The target is a DUF402 domain-containing protein from the bacterial family Paenibacillaceae, and the sequence shown may be a single domain of it. Its binding site spans several strands, their neighboring loops and the N-terminal segment, with a few helical residues contributing. The surface mixes acidic side chains with aromatic ones.

Target sequence: MSEFSESYHLKTDKQQIVVELIKGSNKQGYVFPEKNGWVTFILKGQAFNIDESIISLNPSVLIHYIYAEDHGWDLRIFNKSEIAFEYGCNWTEEIQIEKSHFDLYFLNELIISQGNSTDGIESLFDIDEDIFDLDEPPAFLIAQKLGLTYYEWLSEDYIDLSDLAENILLVD

The starting design is an 82-residue minibinder: GEWVDVKAYVDPTRNGDVYVVALNDIDTPVSYRGAGYPDEDADPNTLTVTAYNSRNEELTVTLDLDDWDFDDDDPVLVRVRR

The predicted pose of the binder on its target:
């Protein structure tokens, strides 16, 4: 059995900016409440792909975050339309790491802006078999350092509309 | 398109309606991940999933879920046209 999460996080204090981004891209989704200067959203019909229309219209810093419990995780960060950070880790079998764009300076500035320490951050990206001895996965530790709140087990199929808080917006 | 041989791992989620798919290229250190569910109206045992690698390159597979034993973690070898 394997659970997964896929989410986008836009650096903004206004849900409405994310609503307009989704609408302008001709997409549908759910927009979560702002927390720590991030607005989290998920898109309908998404399954681990980066949506190019969202990236092209991105007004700020955008994170695409994937965690698949038994398979690995990916972290992509865009500064407007430009990739600033792109990392993948696969552990379906042996651990395989891809750092196709690995700007630690850019990542550390985001962590510092949240008031968090950058000590030990690089080692969370260079994990070996001891990764599974940690109390939490590196993916969750990085999300916490970035100040993300809504990053666990997020997908369209897990959203229970009867449990939606008043502040979660549906873009249809 | 070219042909790609992959080891395909298929895992149901805890709710059982969605499957997570990992496709590991046999010849390169490239991995793809996707998720999906069967079309119940067509064939509940056939899963078509588009999976993506860390560079957002895609690979689409059609899998027969009867090929997996979900009590063990053995992959199935699949040949796919890119």
């Amino acid at each position: 059995m394997s659970e997964f999460s896929e989410s986008y996080h836009l650096k903004t204090d206004k849900q409405q900016i994310v609503v307009e981004l989704i609408k302008g891209s001709n997409k549908q989704g759910y927009v979560f409440p702002e927390k720590n200067g991030w607005v989290t959203f998920i898109l309908k019909g998404q399954a681990f792909n980066i949506d190019e229309s969202i990236i092209s219209l991105n007004p700020s810093v955008l994170i695409h975050y994937i965690y698949a419990e038994d398979h690995g995780w990916d972290l992509r960060i865009f500064n407007k339309s430009e990739i600033a950070f792109e990392y993948g880790c696969n552990w379906t079998e042996e651990i395989q790491i891809e750092k196709s764009h690995f700007d630690l300076y850019f990542l550390n500035e985001l962590i510092i802006s949240q008031g968090n320490s950058t000590d030990g951050i690089e080692s969370l990206f260079d994990i070996d078999e001891d990764i599974f001895d940690l109390d939490e996965p590196p993916a969750f530790l990085i999300a916490q350092k970035l100040g993300l709140t809504y990053y666990e087990w997020l997908s369209e199929d897990y959203i229970d509309l009867s449990d939606l808080a008043e502040n979660i917006l549906l873009v249809d | 398109g070219e042909w790609v041989d992959v080891k395909a791992y298929v895992d149901p989620t805890r709710n059982g309606d969605v499957y997570v798919v990992a496709l590991n290229d046999i010849d390169t250190p490239v991995s793809y991940r996707g998720a999906g569910y069967p079309d119940e109206d067509a064939d509940p045992n056939t899963l078509t999933v588009t999976a993506y690698n860390s560079r957002n390159e895609e690979l689409t597979v059609t899998l027969d879920l009867d090929d997996w034993d979900f009590d063990d973690d053995d992959p199935v070898l699949v040949r796919v046209r890119r």

All structures and outcomes here are computed predictions, and none has been checked by experiment. Each mutant is built from the running best, which is initially the starting design. Edited residues always belong to the binder.

The first mutant changes arginine 33 to lysine in strand 3. Arg33 rests against the target's Phe48, His71 and Gly72 and forms a salt bridge with Asp74. When this edit is modeled, it appears to impair binding severely. No reliable bound arrangement emerges. Since lysine keeps the positive charge, the position probably needs something more, such as arginine's longer reach or its flat, hydrogen-bonding tip.

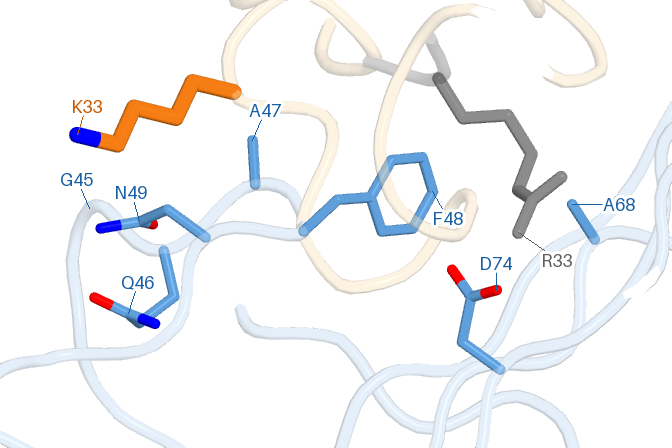
Arginine 33 to lysine is overlaid on the earlier design's pose, with the old side chain gray, the new one orange, and target residues including Phe48 and Asp74 blue. Each close-up shows one of several predicted models, with close polar atoms joined by dashes; the text follows the consensus of the predictions, so the two can differ.

In strand 1, tyrosine 9 to arginine replaces a ring that lies against target Thr92 and Glu93 and hydrogen-bonds to the latter. Set against the running best, this variant is predicted to be a much weaker binder. It cannot be placed on the target with confidence. Arginine might seem a natural partner for glutamate, but its charge apparently cannot stand in for the ring.

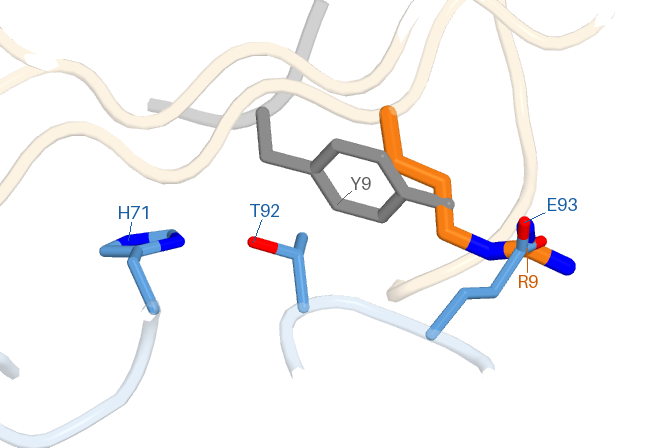
Tyrosine 9 to arginine is overlaid on the earlier pose beside target His71, Thr92 and Glu93.

The next mutant pairs lysine 7 to tyrosine in strand 1 with valine 20 to threonine in strand 2. Lys7 forms a salt bridge with target Glu93, while Val20 touches target Phe4 and His71. Computed affinity turns out far lower. The complex is too uncertain to read contacts from. Losing the charge pair or putting a hydroxyl against a nonpolar ring could each be responsible.

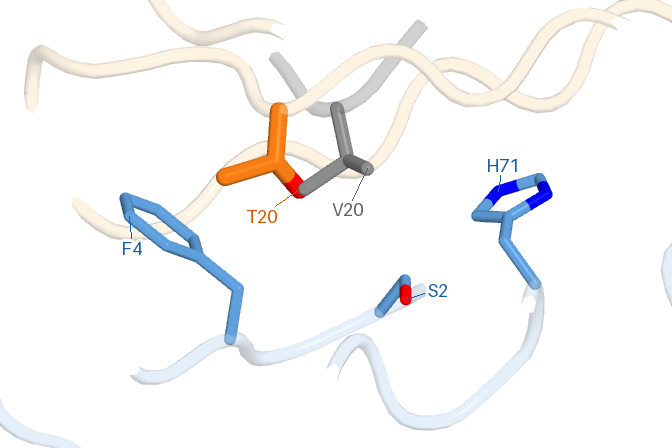
Valine 20 to threonine is overlaid on the earlier pose near target Ser2, Phe4 and His71.

Asparagine 24 to tyrosine, in strand 2, comes with arginine 33 to tyrosine. Asn24 only grazes target Asn90, Thr92 and Glu93, whereas Arg33 holds the salt bridge to Asp74. Judged against the running best, the pair confers greatly improved predicted binding, and both edits are carried forward. Tyr24 lies along target Glu93 and Glu94 and hydrogen-bonds to Glu94. Tyr33 fits among target Phe48, Ile66, Ala68 and His71 while hydrogen-bonding to Asp74. The backbone at binder Pro29 and Ser31 also gains hydrogen bonds to target Gln96. Both rings plausibly combine broad packing with a bond to an acid, though their contributions cannot be separated here.

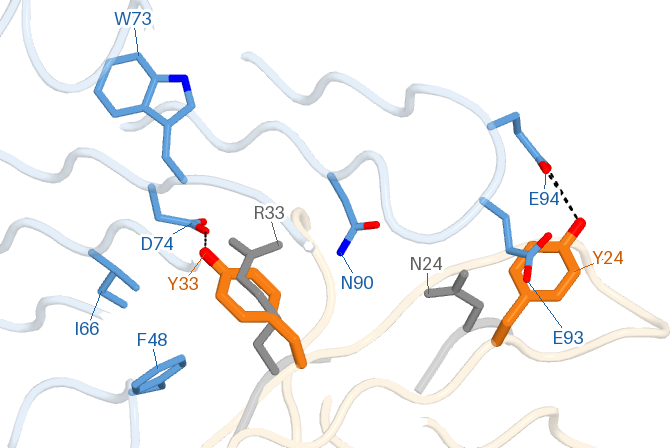
Arginine 33 to tyrosine and asparagine 24 to tyrosine appear with target Phe48, Ile66, Asp74, Glu93 and Glu94.

Aspartate 11 to glycine in strand 1 is combined with tyrosine 32 to phenylalanine in strand 3. Asp11 touches target Ser2 and hydrogen-bonds to His71, close to the like charge of Asp70. Tyr32 just brushes target Asn90. Carrying these edits, the binder is strongly impaired in modeled binding relative to the running best. Neither new residue keeps a stable contact, and the binder shifts, losing the backbone bond from its Pro12 to target Ser2 and some packing on Phe4. Glycine's flexibility may loosen the end of strand 1, although the other edit could contribute.

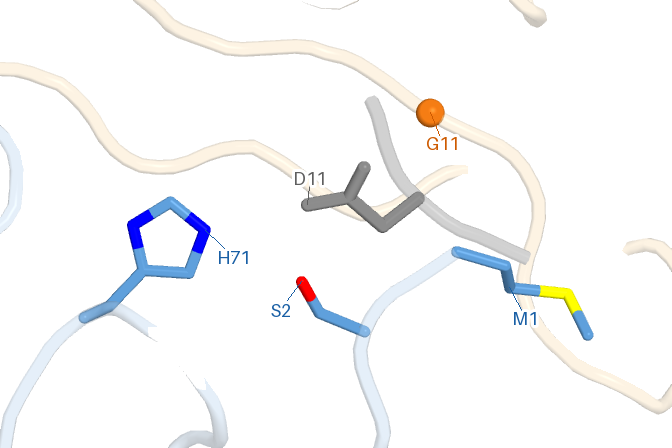
Aspartate 11 to glycine is shown with target Met1, Ser2 and His71.

Another mutant joins aspartate 11 to leucine with asparagine 15 to phenylalanine. Asp11 bonds to target His71, and Asn15, in a loop, touches target Asp157 and hydrogen-bonds to its backbone. Predicted affinity goes down sharply. With no dependable complex to inspect, one can only suspect that nonpolar side chains leave useful hydrogen bonds unmade, outweighing any relief of repulsion from target Asp70.

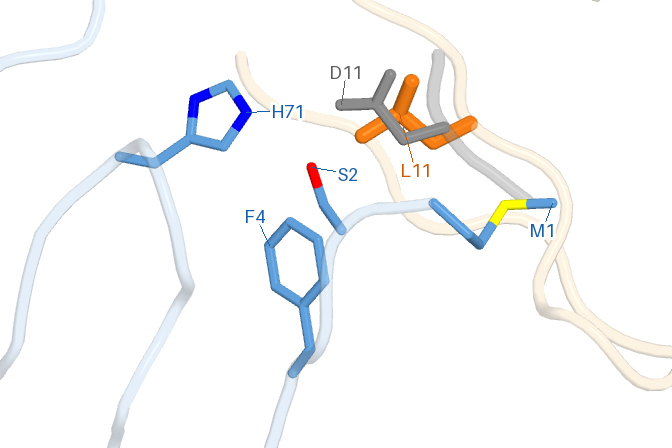
Aspartate 11 to leucine is shown near target Met1, Ser2, Phe4 and His71.

Aspartate 17 to tyrosine and arginine 55 to histidine both fall in loops. Asp17 sits near the similarly charged target Asp157, and Arg55 leans on target Glu98. Modeled together, the edits appear to leave binding essentially unaffected, and neither is kept. Tyr17 touches Asp157, while His55 contacts Glu98 and hydrogen-bonds to it. These attractive-looking contacts do not explain the lack of gain.

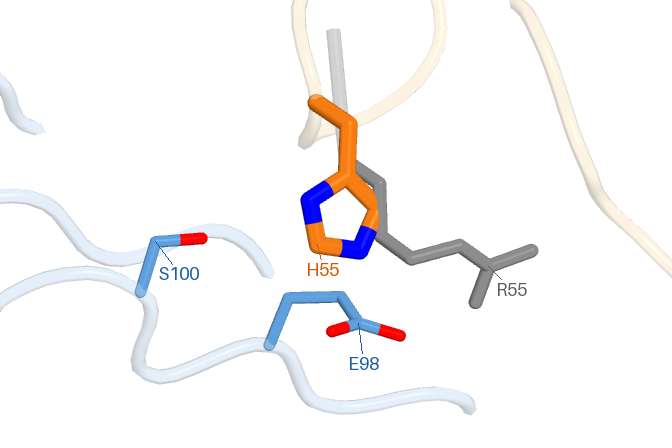
Arginine 55 to histidine appears beside target Glu98 and Ser100.

Next, tyrosine 33 to arginine restores the starting residue, alongside tyrosine 37 to arginine in a loop. Tyr33 sits among target Phe48, Ile66, Ala68 and His71 and bonds to Asp74. Tyr37 touches target Gly45 and hydrogen-bonds to Glu156. Set against the running best, the variant is a stronger binder in the prediction, and it takes over with both edits. Arg33 regains its salt bridge to Asp74 while touching Phe48 and His71, and Arg37 pairs with target Asp157. Better charge matching with an acidic surface is a plausible reason, but neither edit is isolated.

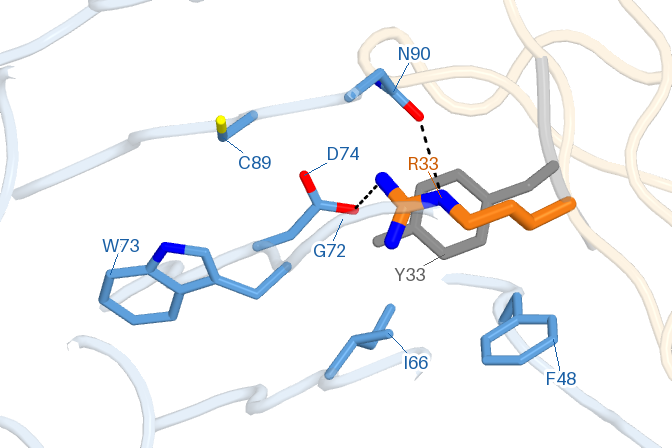
Tyrosine 33 to arginine is drawn among target residues including Phe48, Ile66, Asp74 and Cys89.

Proline 29 to glycine alters a strand 3 residue whose backbone hydrogen-bonds to target Gln96. Judged against the running best, this edit confers improved computed binding and is carried forward. Gly29 keeps the same bond. Elsewhere, binder Lys7 settles against target Glu93, binder Ala22 meets target Thr92, and binder Asp11 trades target Met1 for His71. Proline fits strands poorly, so removing it may let the sheet seat more comfortably. An edit can thus matter without changing its own contacts.

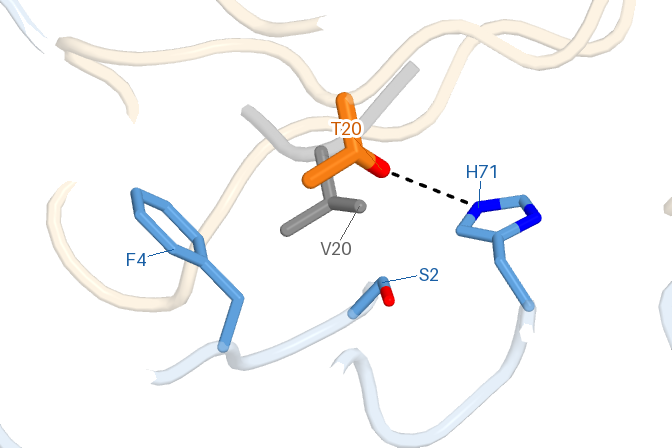
Valine 20 to threonine is shown with target Ser2, Phe4 and His71.



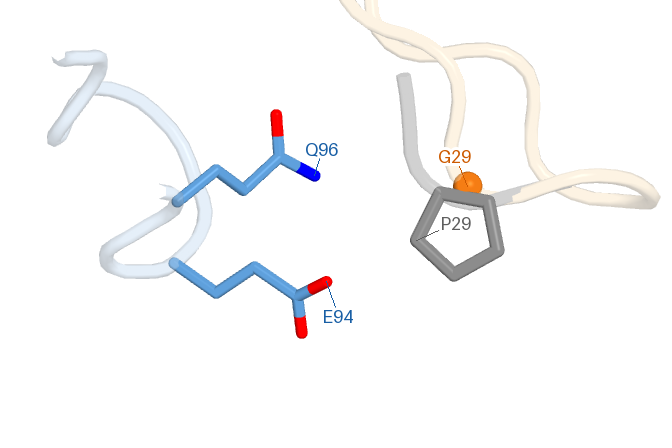
Proline 29 to glycine appears with target Glu94 and Gln96.

One mutant precedes that glycine edit in the series and is built on the design that still has Pro29. It combines valine 20 to threonine with tyrosine 52 to leucine in strand 4. There, Val20 touches target Ser2 and Phe4, and Tyr52 lies against target Phe48 and Asn49. Computed affinity turns out far lower than that of its parent, and no trustworthy placement results. Either edit could weaken packing against the target's phenylalanines, and neither is kept.

On the running best with Gly29, arginine 37 to threonine removes the side chain that pairs with target Asp157. Carrying this edit, the binder is about unchanged in predicted binding, so Arg37 stays. Thr37 makes no lasting contact with the target. The salt bridge therefore seems dispensable, and the earlier gain may owe more to restoring Arg33 or removing Tyr37.

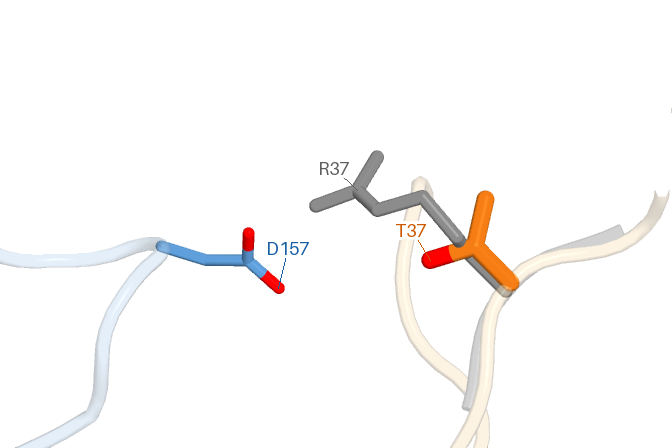
Arginine 37 to threonine is shown beside target Asp157.

Tyrosine 9 to phenylalanine removes the hydroxyl from a residue that touches target Thr92 and hydrogen-bonds to Glu93. Predicted affinity stays about the same, and Tyr9 is retained. Phe9 loses the bond but still rests on Thr92. Together with the arginine mutant at this position, this suggests that the ring matters more than its hydroxyl.

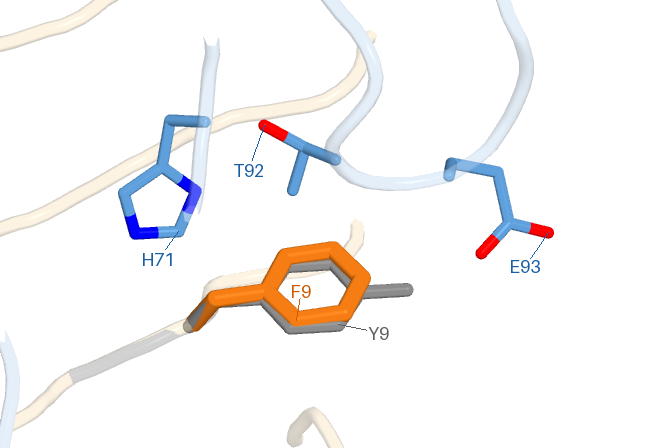
Tyrosine 9 to phenylalanine appears with target His71, Thr92 and Glu93.

Valine 20 to serine is paired with alanine 35 to phenylalanine in strand 3. Both old residues touch target Phe4, and Ala35 also meets Phe48. When modeled, the pair appears to impair binding. Ser20 contacts target Ser2 instead of Phe4, while Phe35 spreads over target Phe4, Gln46, Ala47 and Phe48. The larger ring may fail to repay the loss of valine's nonpolar contact, or may itself be too bulky.

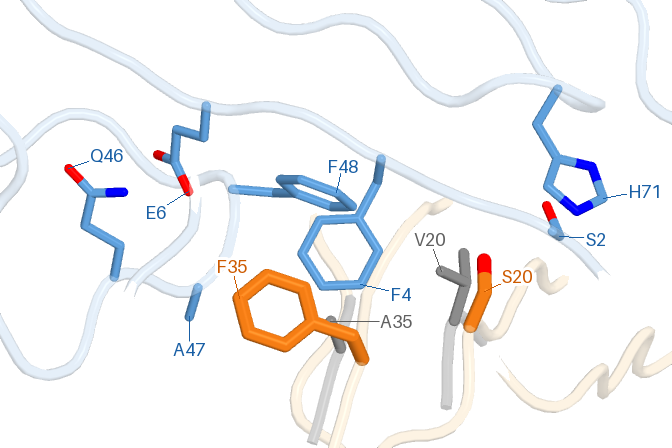
Alanine 35 to phenylalanine and valine 20 to serine are drawn with target Ser2, Phe4, Gln46, Ala47 and Phe48.

Tyrosine 9 to serine comes with threonine 13 to histidine. Tyr9 engages target Thr92 and Glu93, and the loop residue Thr13 rests on target Phe4. Set against the running best, this variant is expected to be a far weaker binder. Ser9 scarcely reaches target His71 and Thr92, while His13 touches Phe4 and Tyr158. Binder Arg14 also loses its backbone bond to target Glu3. The result fits a need for a ring at position 9, though His13 may share the blame.

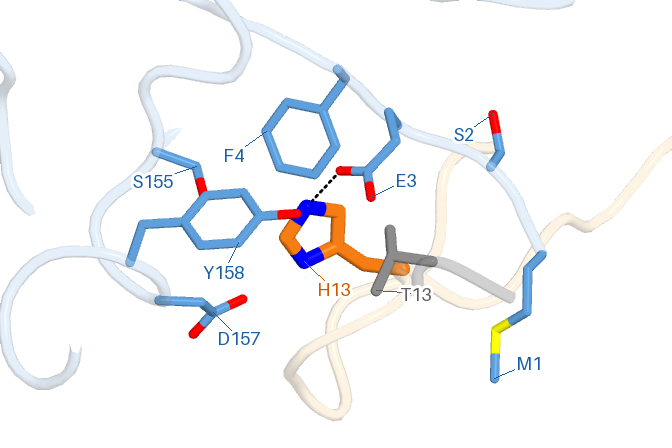
Threonine 13 to histidine is shown among target residues including Glu3, Phe4 and Tyr158.

Tyrosine 24 to arginine is combined with arginine 33 to asparagine. Tyr24 lies along target Glu93 and Glu94. Arg33 touches target Phe48 and His71, pairs with Asp74 and bonds to the backbone of Cys89. Modeled affinity turns out much lower. Arg24 forms salt bridges with both glutamates, but Asn33 retains only Phe48. Asparagine is probably too short to reach Asp74, and the new charge pairs do not offset whatever the edits cost.

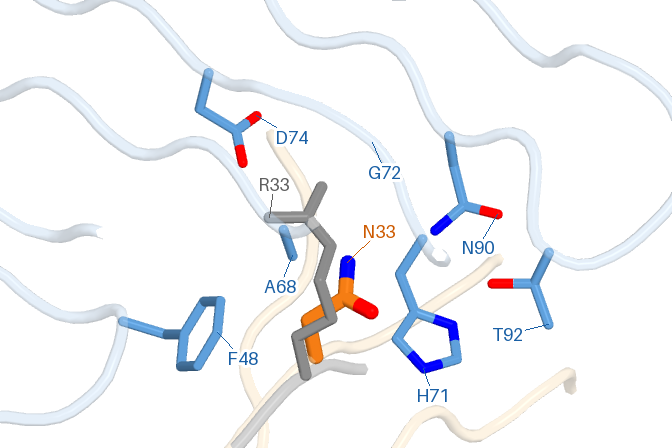
Arginine 33 to asparagine appears with target residues including Phe48, His71 and Asp74.

Serine 54 to histidine changes a loop residue that hydrogen-bonds to target Glu98 and, through its backbone, to Arg76. Judged against the running best, the edit confers no appreciable change in predicted binding and is not kept. His54 preserves the backbone bond and rests against Glu98 instead of bonding to it. The position may be tolerant because the link to Arg76 needs no particular side chain.

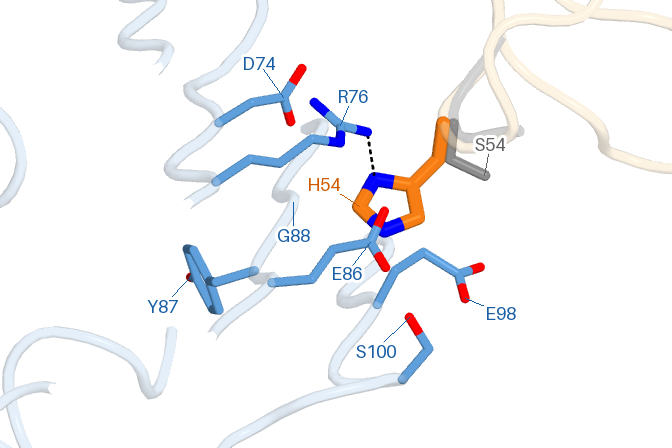
Serine 54 to histidine is drawn near target residues including Arg76, Glu86 and Glu98.

Arginine 14 to lysine accompanies tyrosine 52 to histidine. The loop residue Arg14 touches target Met1 and holds Glu3 through packing, a salt bridge and a backbone bond. Tyr52 covers target Phe48 and Asn49. Carrying these edits, the binder is impaired in computed binding relative to the running best. Lys14 keeps Met1 and the backbone bond but loses the salt bridge. His52 hydrogen-bonds to target Asn49 and the Ala47 backbone, yet leaves Phe48. Either loss could account for the decline.

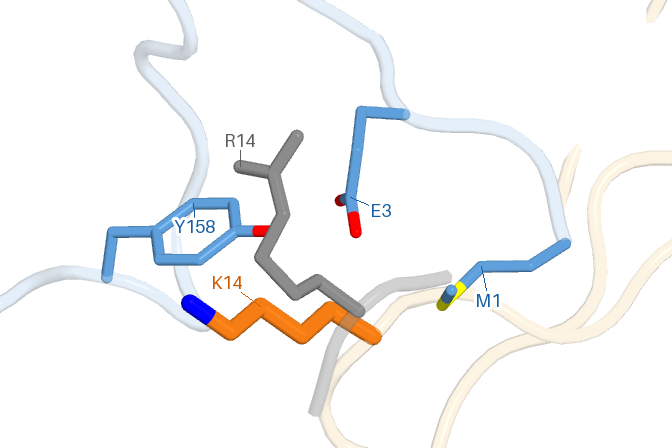
Arginine 14 to lysine is shown with target Met1, Glu3 and Tyr158.

Arginine 33 to leucine is paired with asparagine 56 to histidine in strand 5. Arg33 links to target Asp74 and Cys89, while Asn56 touches target Ile50 and hydrogen-bonds to its backbone and to Glu52. Predicted affinity goes down. Leu33 nestles against target Phe48, Ala68 and His71 but cannot bond to Asp74. His56 turns to target Arg76 and Glu86, and binder Ser54 loses its hydrogen bonds to the target. Packing alone may be insufficient at position 33, although the changes around His56 could also be costly.

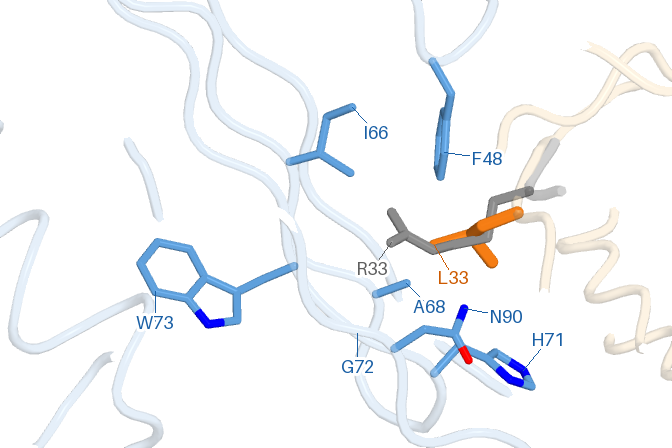
Arginine 33 to leucine appears among target residues including Phe48, Ala68 and His71.

The best design overall carries asparagine 24 to tyrosine, proline 29 to glycine and tyrosine 37 to arginine. Its interface is modeled with confidence, and it is predicted to bind far better than the starting design.

Final sequence: GEWVDVKAYVDPTRNGDVYVVALYDIDTGVSYRGAGRPDEDADPNTLTVTAYNSRNEELTVTLDLDDWDFDDDDPVLVRVRR

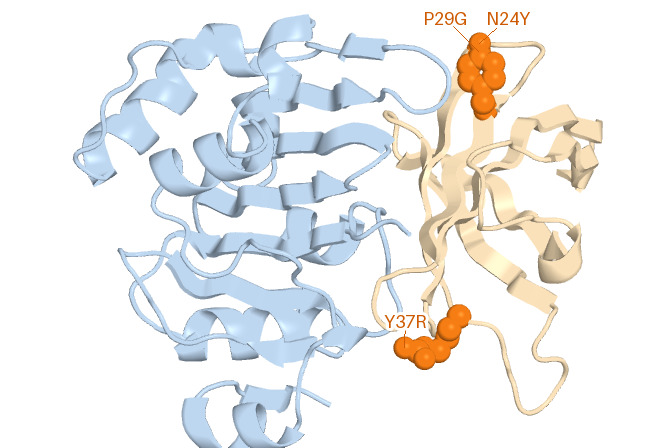
The whole final complex is shown with the target pale blue, the binder pale orange, and side chains that differ from the start as orange spheres.

Against this target, the predictions favor a side chain at binder position 33 that both packs against target Phe48 and His71 and bonds to Asp74. Arginine and tyrosine can each do this. Lysine fares badly, and asparagine and leucine appear only in losing pairs. Along the target's Thr92 to Glu94 loop, the predictions favor an aromatic ring at binder position 9, and the leading designs all have Tyr24, although that edit is never isolated. Nearby, glycine is preferred to proline at position 29.

Around target Phe4 and Phe48, the favored binder keeps Val20, Ala35 and Tyr52 for nonpolar packing, while its Asp11, Pro12 and Arg14 hold the target's N-terminal segment. Paired edits caution against polar residues at position 20, smaller side chains at 52, and glycine or leucine at 11. Binder loop positions 17, 37, 54 and 55 have alternatives with little predicted effect. Above all, the predictions discourage giving up a well-seated ring in the binder's strands merely to match the target's negative charge.